Tuning a minibinder against a Kocuria ArsR/SmtB family transcription factor

The starting design is a helical minibinder of 93 residues that rests its first and fourth helices against the target, an ArsR/SmtB family transcription factor from Kocuria. All structures and binding outcomes described here come from computation, and none has been measured.

Target sequence: MSTATLTHTSALSRLGHALSDDARTRILLALREAPARPSELAGALGVSKQVMSNQLACLRGCGLVTATAEGRNVWYVLAEPRLGQALGDLLELTLTLDPDCCSAEGCTCT

Starting design: PSPKERLLNRLRDRRIERAQESAEKALEAGEIDREAFDRIMDLLENVGADIDIAREALAIARRQAKKLGLSRNMKKIIVALTFLVETVEMMNQ

Predicted structure:
Amino acid sequence: MSTATLTHTSALSRLGHALSDDARTRILLALREAPARPSELAGALGVSKQVMSNQLACLRGCGLVTATAEGRNVWYVLAEPRLGQALGDLLELTLTLDPDCCSAEGCTCT
Amino acid sequence: PSPKERLLNRLRDRRIERAQESAEKALEAGEIDREAFDRIMDLLENVGADIDIAREALAIARRQAKKLGLSRNMKKIIVALTFLVETVEMMNQ
Repeated sequence: MSTATLTHTSALSRLGHALSDDARTRILLALREAPARPSELAGALGVSKQVMSNQLACLRGCGLVTATAEGRNVWYVLAEPRLGQALGDLLELTLTLDPDCCSAEGCTCT
Repeated sequence: PSPKERLLNRLRDRRIERAQESAEKALEAGEIDREAFDRIMDLLENVGADIDIAREALAIARRQAKKLGLSRNMKKIIVALTFLVETVEMMNQ
């Protein structure tokens, strides 16, 4: 497995990029609460099976989720319980975020 | 029930649990009024798929945080209730 050496800033930036997509974020937040199958996630989040498959592959490739086969079912969970705690902490911080962040005049953080 | 319904029910129940746990801690710490706590707990027992019940619980928590301060436990309540509202909205689509 390539766990290529990343600087701490590059690794954190990569995590931020994974979280920048609404669908990927919603997947992670759902899995924070309970394991789920791709079909359940696609249905609940209102995306096609293909979009869900692509997003789960991305999250798995980034090491944020893991898949466990159980017969014909594939169950996804967060790769690490501390990720769930970190997402919770980030959510608490969002209560103080400016809702116009990144859409404010002059912002270039897109 | 469909796969969508099964997941949404699990998400709703977990978000109710998180809100209840944090509300209990907030009450123990004096961070929420007894009346607001009792009302939120009653609403949470009766959410089902009723968006108005979920929204009222969130409104109470927000008013309490504005009145008494946005403690860590109150932040957890508001986060959990915000997601509860979103989940119930999805259940009604």

On binder helix 1, P3, K4, L7 and L8 cover the target's A36, E40, L41, G43 and A44, while L11 lies against target A30 and E33. Binder R10 forms a salt bridge with target E40, and binder R14 and R18 both pair with target E33. On helix 4, binder I78, V79 and F83 meet a nonpolar patch made of target L29, L91 and L95, with binder R72, K75 and K76 near the acidic target residue E92.

Each step mutates the incumbent, the best design so far, and is compared with it. Mutations always refer to binder residues.

Step 1. What does R14N/R18Q/L70I do, with two mutations in helix 1 and one in a loop?

Result: The variant comes out behind in the prediction, and the model cannot place it reliably. Binder R14 and R18 form salt bridges with target E33, which neutral amides cannot reproduce, while binder L70 only grazes target L95. The lost charge is a plausible cause, but the three mutations cannot be separated.

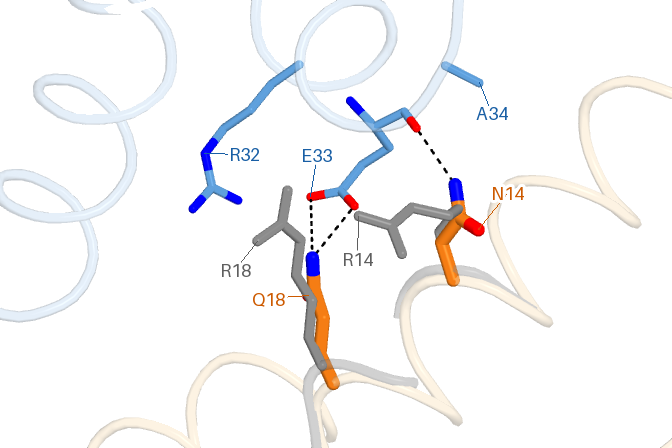
R14N and R18Q near target R32, E33 and A34, with old side chains in gray, new ones in orange and target residues in blue. The close-ups each come from a single predicted structure, whose polar contacts are dashed; the text follows the consensus of the predictions, so the two can differ.

Step 2. How does R18M/I78L, one mutation on each contacting helix, compare?

Result: It scores below the incumbent, again without a dependable pose. Methionine removes binder R18's like-charge encounter with target R32, but also its salt bridge to target E33. Leucine changes the branching of binder I78, which rests on target L95. Either change could be responsible.

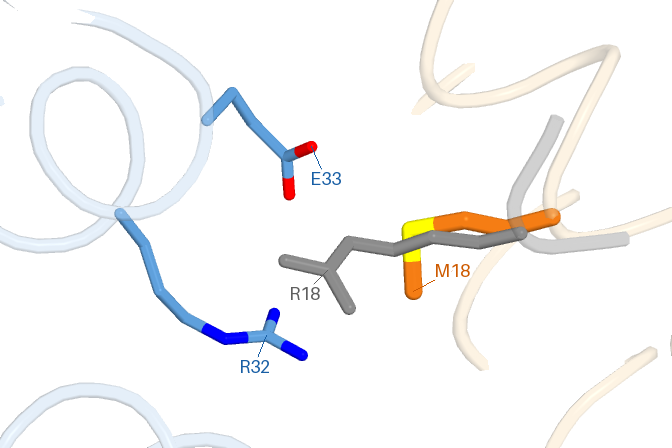
R18M beside target R32 and E33.

Step 3. What follows from R18N/K76Y/F83W?

Result: The prediction puts this variant behind, and its placement is uncertain. It gives up the salt bridges from binder R18 to target E33 and from binder K76 to target E92, and brings a larger ring to the spot where F83 meets target L29 and L91. Every variant that replaces R18 has fallen back, which suggests its charge is useful, although it is never changed alone.

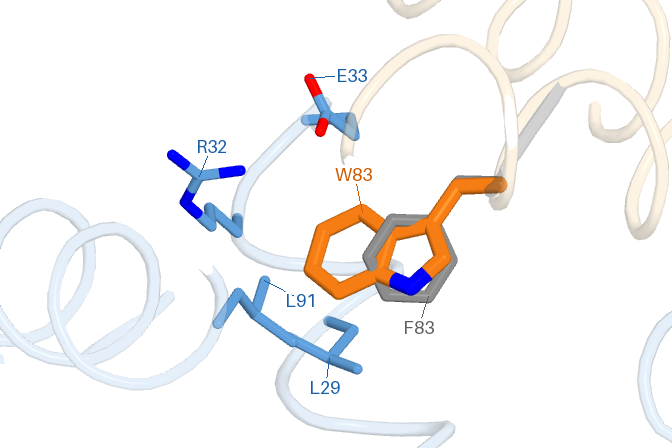
F83W laid onto the earlier design's pose, with target L29, R32, E33 and L91.

Step 4. Does I32M, in a binder loop, change anything?

Result: The two designs come out about level, so the incumbent stays. Neither isoleucine nor methionine keeps a steady contact with the target, consistent with a nonpolar swap away from the interface mattering little.

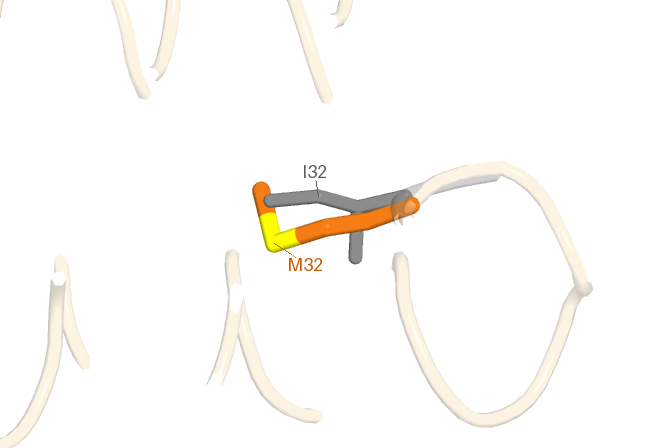
I32M, with no target residue near enough to draw.

Step 5. What about D33E, at the next position in that binder loop?

Result: This one falls behind in the prediction, with no trustworthy pose. Binder D33 has no lasting contact with the target, and glutamate keeps its charge while adding one carbon. The contacts do not explain the loss.

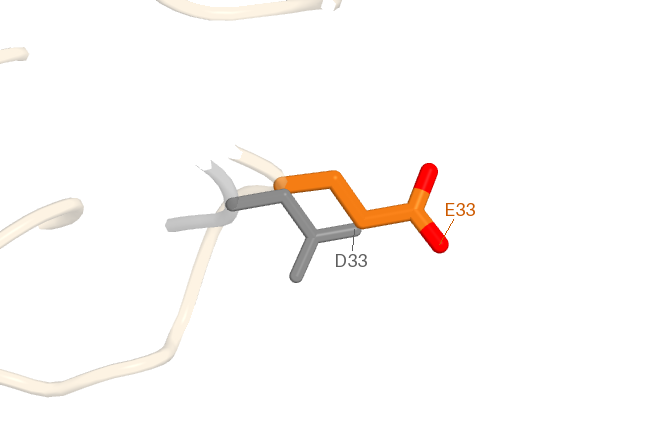
D33E, with no target residue within drawing range.

Step 6. How does P3A/R10S, both in helix 1, fare?

Result: It scores below the incumbent and cannot be positioned with confidence. Binder P3 leans on target E40, while R10 pairs with that glutamate and hydrogen-bonds to the backbone of target P35. The smaller replacements may leave this edge of the site poorly covered, but neither can be singled out.

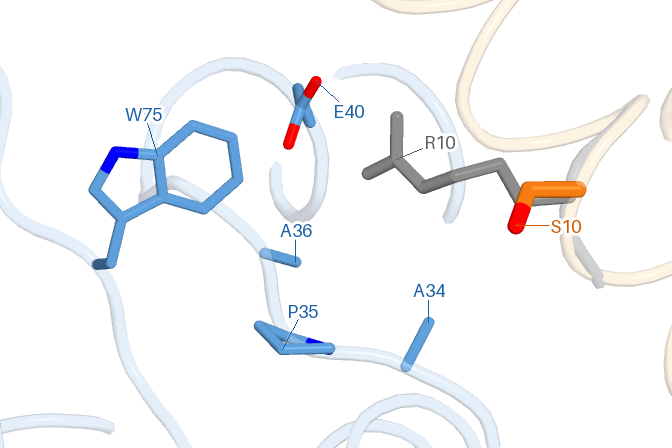
R10S laid onto the earlier design's pose, with target A34, P35, A36, E40 and W75.

Step 7. What is the effect of Q64E in helix 3?

Result: The prediction is essentially unchanged, and the mutation is not kept. Binder position 64 stays out of steady contact before and after, so the added negative charge has no evident partner or opponent on the target.

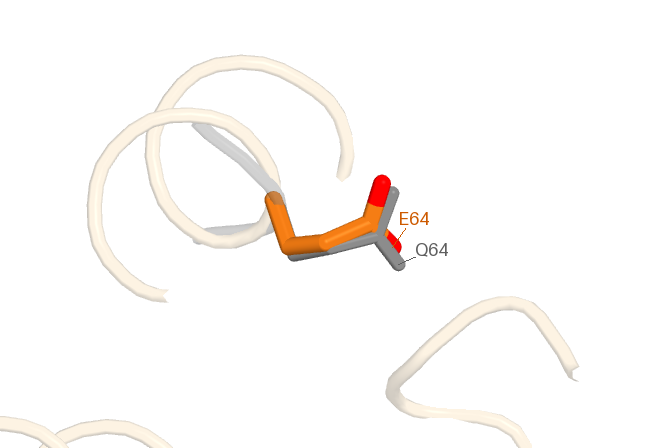
Q64E, with no target residue close enough to appear.

Step 8. What happens with F83L in helix 4?

Result: The variant comes out far ahead in the prediction and becomes the incumbent. Binder F83 presses against target L29 and L91, whereas leucine only brushes those residues and target R32. Meanwhile binder R15 gains a hydrogen bond to the backbone of target L29 and a salt bridge with target E33. Some contacts go: binder L7 leaves target A44, R14 loses its hydrogen bond to the backbone of target E33, and K76 no longer packs against target E92.

This mutation stands alone, so it earns the credit. One reading is that the aromatic ring is too bulky here, and a smaller nonpolar side chain lets both helices settle more favorably.

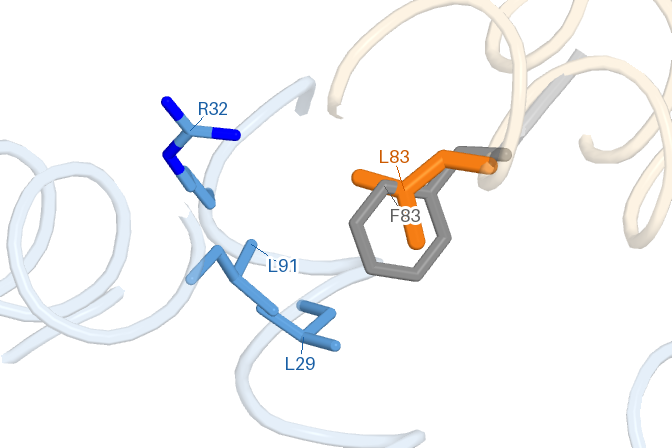
F83L among target L29, R32 and L91.

Step 9. Where does L11I/S22A/I32M land?

Result: It scores above the incumbent, and all three mutations are carried forward. Binder I11 lies against target A30 and E33, just as leucine does, and binder positions 22 and 32 remain clear of the target. Binder R14 loses its salt bridge with target E33.

Isoleucine may fit the surface better, or alanine may stabilize helix 1, since it favors helices more than serine does. I32M made little difference by itself earlier, but the contacts do not reveal the source of the gain.

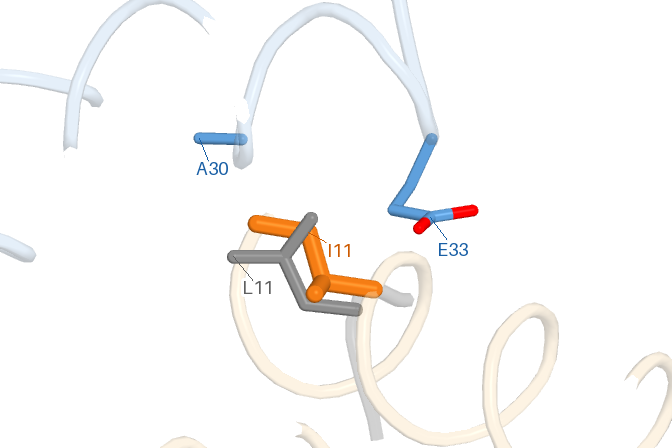
L11I against target A30 and E33.

Step 10. How does the design respond to P3R/V79Y?

Result: It drops far behind in the prediction, and no reliable pose emerges. Binder P3 touches target E40, and V79 nestles against target L91, E92 and L95. Tyrosine could well be too large for that space, though the arginine at the start of helix 1 may also contribute.

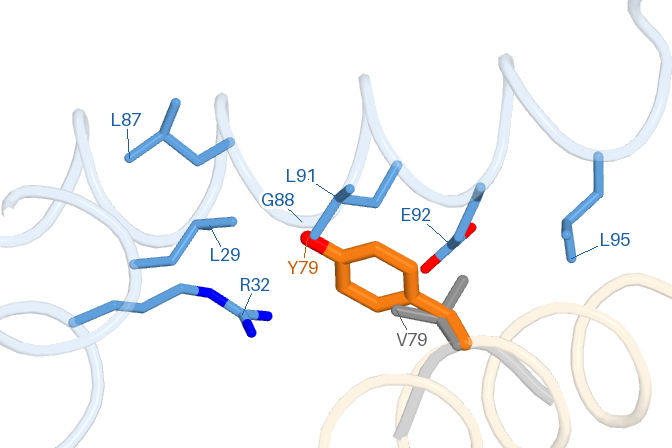
V79Y laid onto the earlier design's pose, with target L29, R32, L87, G88, L91, E92 and L95.

Step 11. What does V79T do on its own?

Result: The variant scores far below the incumbent. Binder T79 keeps the contact with target L91 but loses those that valine makes with target E92 and L95. Threonine has nearly the same shape as valine, with a hydroxyl in place of a methyl, so the likely cost is a polar group on a leucine-rich surface. Together with the tyrosine variant, this points to a need for a compact, nonpolar side chain.

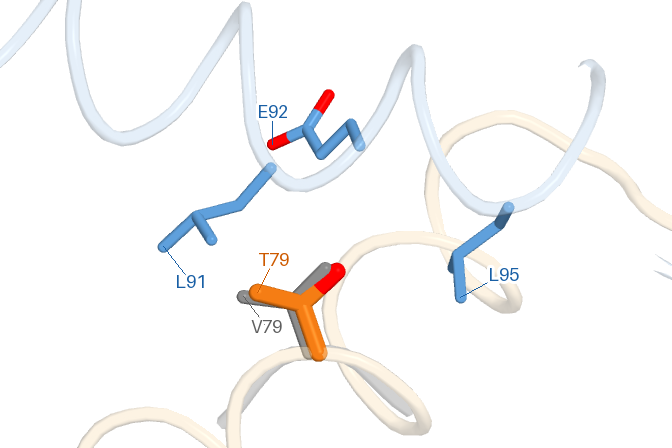
V79T beside target L91, E92 and L95.

Step 12. What comes of R14M/L70P, in helix 1 and a loop?

Result: The prediction places it far behind, with its position on the target unresolved. Binder R14 now lies against target E33 without a salt bridge, and L70 just skims target L95 and T96. Proline may distort the loop leading into helix 4, or the arginine's charge may still help near the glutamate. Both positions also changed together in step 1, so their effects remain entangled.

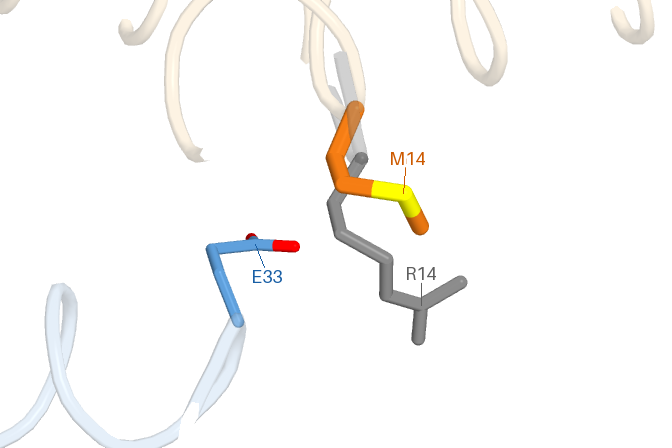
R14M next to target E33.

Step 13. How does R72S, in helix 4, compare?

Result: It scores about even with the incumbent and is not carried forward. Binder R72 forms salt bridges with target D89 and E92, while serine makes only glancing contact with E92. These bridges apparently add little to predicted binding, perhaps because water competes well for charges at the rim of an interface.

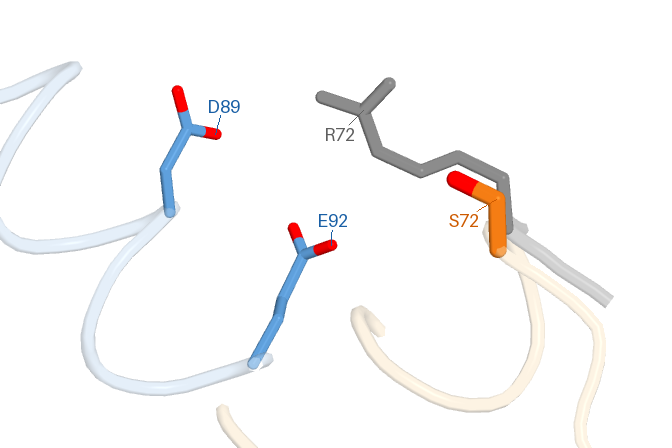
R72S near target D89 and E92.

Step 14. What is the outcome of R10M/R15L, both in helix 1?

Result: The pair comes out ahead in the prediction and joins the incumbent. By this stage binder R10 only lightly touches target A34, P35, E40 and W75, and methionine instead settles against A34. Binder L15 still rests on target E33 but gives up arginine's salt bridge with it and the hydrogen bond to the backbone of target L29.

Nonpolar side chains may suit this alanine-rich stretch, and they cost less to remove from water. That would also fit the earlier serine variant at position 10, which offered little surface for packing. Neither mutation is tested alone, so the credit is shared.

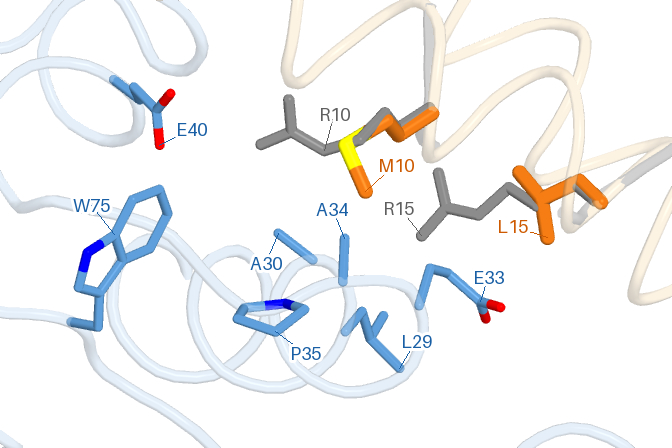
R15L and R10M with target L29, A30, E33, A34, P35, E40 and W75.

Step 15. What does L83F/M90R do to helix 4?

Result: This variant scores far below the incumbent and lacks a credible pose. It restores the ring where binder L83 lightly meets target L29, R32 and L91, and puts a charge where M90 grazes target A44. The loss agrees with the preference for leucine in step 8, although arginine may add its own penalty.

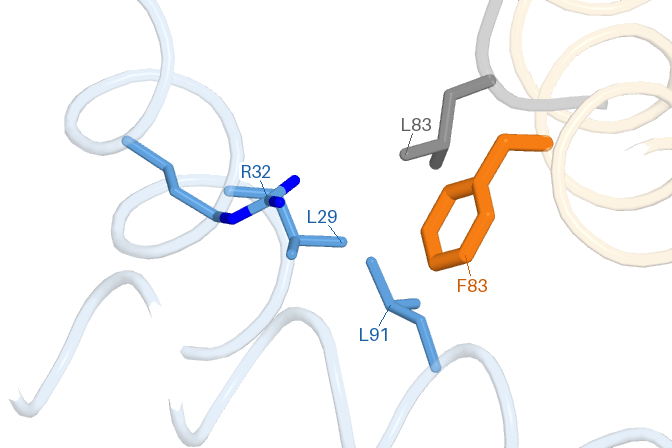
L83F among target L29, R32 and L91.

Step 16. How does K4Y, near the start of helix 1, fare?

Result: It comes out behind in the prediction. Tyrosine keeps binder K4's contacts with target G43 and A44 and also reaches target E40. On the other helix, binder K76 trades its salt bridge with target E92 for simple packing. That shift, or the loss of a positive charge near target E40, may outweigh the broader contact.

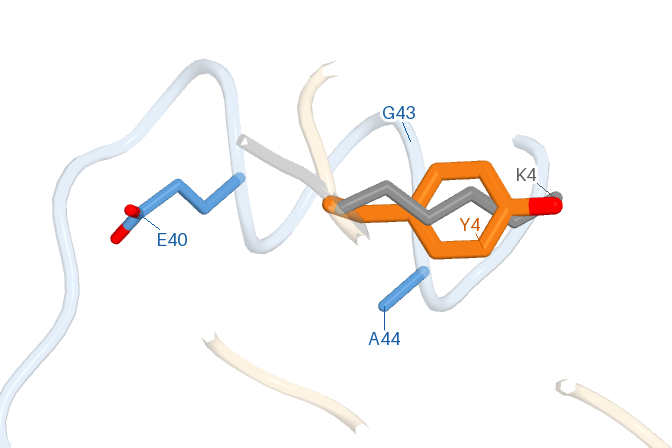
K4Y over target E40, G43 and A44.

Step 17. What happens with I11K/L83E, one mutation on each contacting helix?

Result: The variant falls far below the incumbent, and the model finds no convincing placement. Binder I11 sits on target A30 and E33, and L83 lies near target L29, R32 and L91. Although each new charge has an opposite charge nearby, both would land on partly nonpolar surface, where shedding water probably costs more than pairing returns. Their separate effects are unknown.

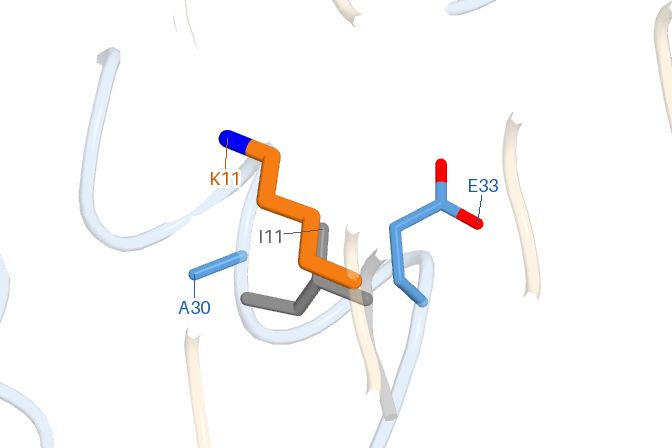
I11K against target A30 and E33.

Step 18. What is the effect of K4R/L7M in helix 1?

Result: The prediction ranks it far behind. Binder R4 adds a hydrogen bond to the backbone of target G43, and M7 reaches target A44 while keeping leucine's contacts with target A36, E40 and L41. Binder R14 also regains its hydrogen bond to the backbone of target E33. However, binder P3 leaves target E40 and L15 leaves target E33. The longer side chains may shift the helix unfavorably, though neither can be blamed individually.

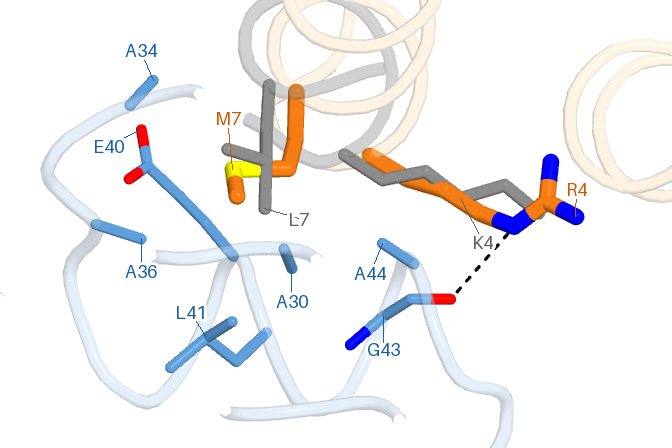
L7M and K4R with target A30, A34, A36, E40, L41, G43 and A44.

The best design overall is the incumbent from step 14, which carries R10M/L11I/R15L/S22A/I32M/F83L. It comes out far ahead of the starting design in the prediction, with a confidently modelled interface.

Final design: PSPKERLLNMIRDRLIERAQEAAEKALEAGEMDREAFDRIMDLLENVGADIDIAREALAIARRQAKKLGLSRNMKKIIVALTLLVETVEMMNQ

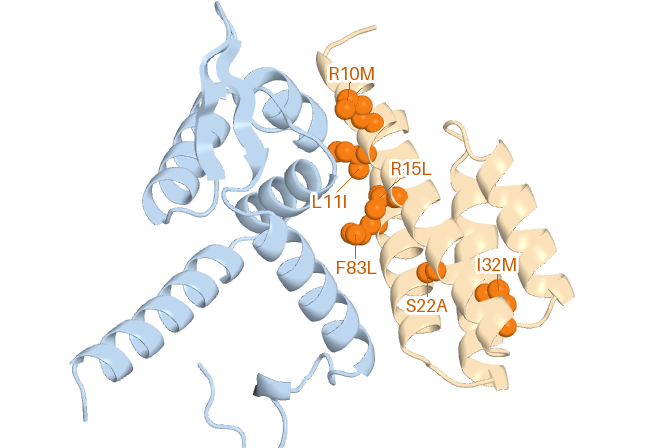
The whole final complex, with the target in pale blue, the binder in pale orange and side chains that differ from the start as orange spheres.

Against this target, the predictions favor modestly sized nonpolar side chains on two helices. The clearest preferences are on binder helix 4: valine at 79 against target L91 and L95, and leucine instead of phenylalanine at 83 beside target L29. Binder I78 completes that patch. On helix 1, the favored design uses P3, K4, L7 and L8 over the target's A36 to A44 stretch, and M10, I11 and L15 over target A30, E33 and A34, though the evidence for these comes mostly from combined mutations.

Among the binder's charges, the predictions lean toward keeping K4, R14, R18 by target E33 and K76 by target E92, with only K4 tested alone, while R72 appears dispensable. They disfavor aromatic bulk at binder positions 4 and 83, a hydroxyl at 79, and probably a large ring at 79 or charges at 11 and 83. They also argue for keeping binder D33, despite its lack of steady contact, and against assuming that an extra contact or salt bridge will improve predicted binding.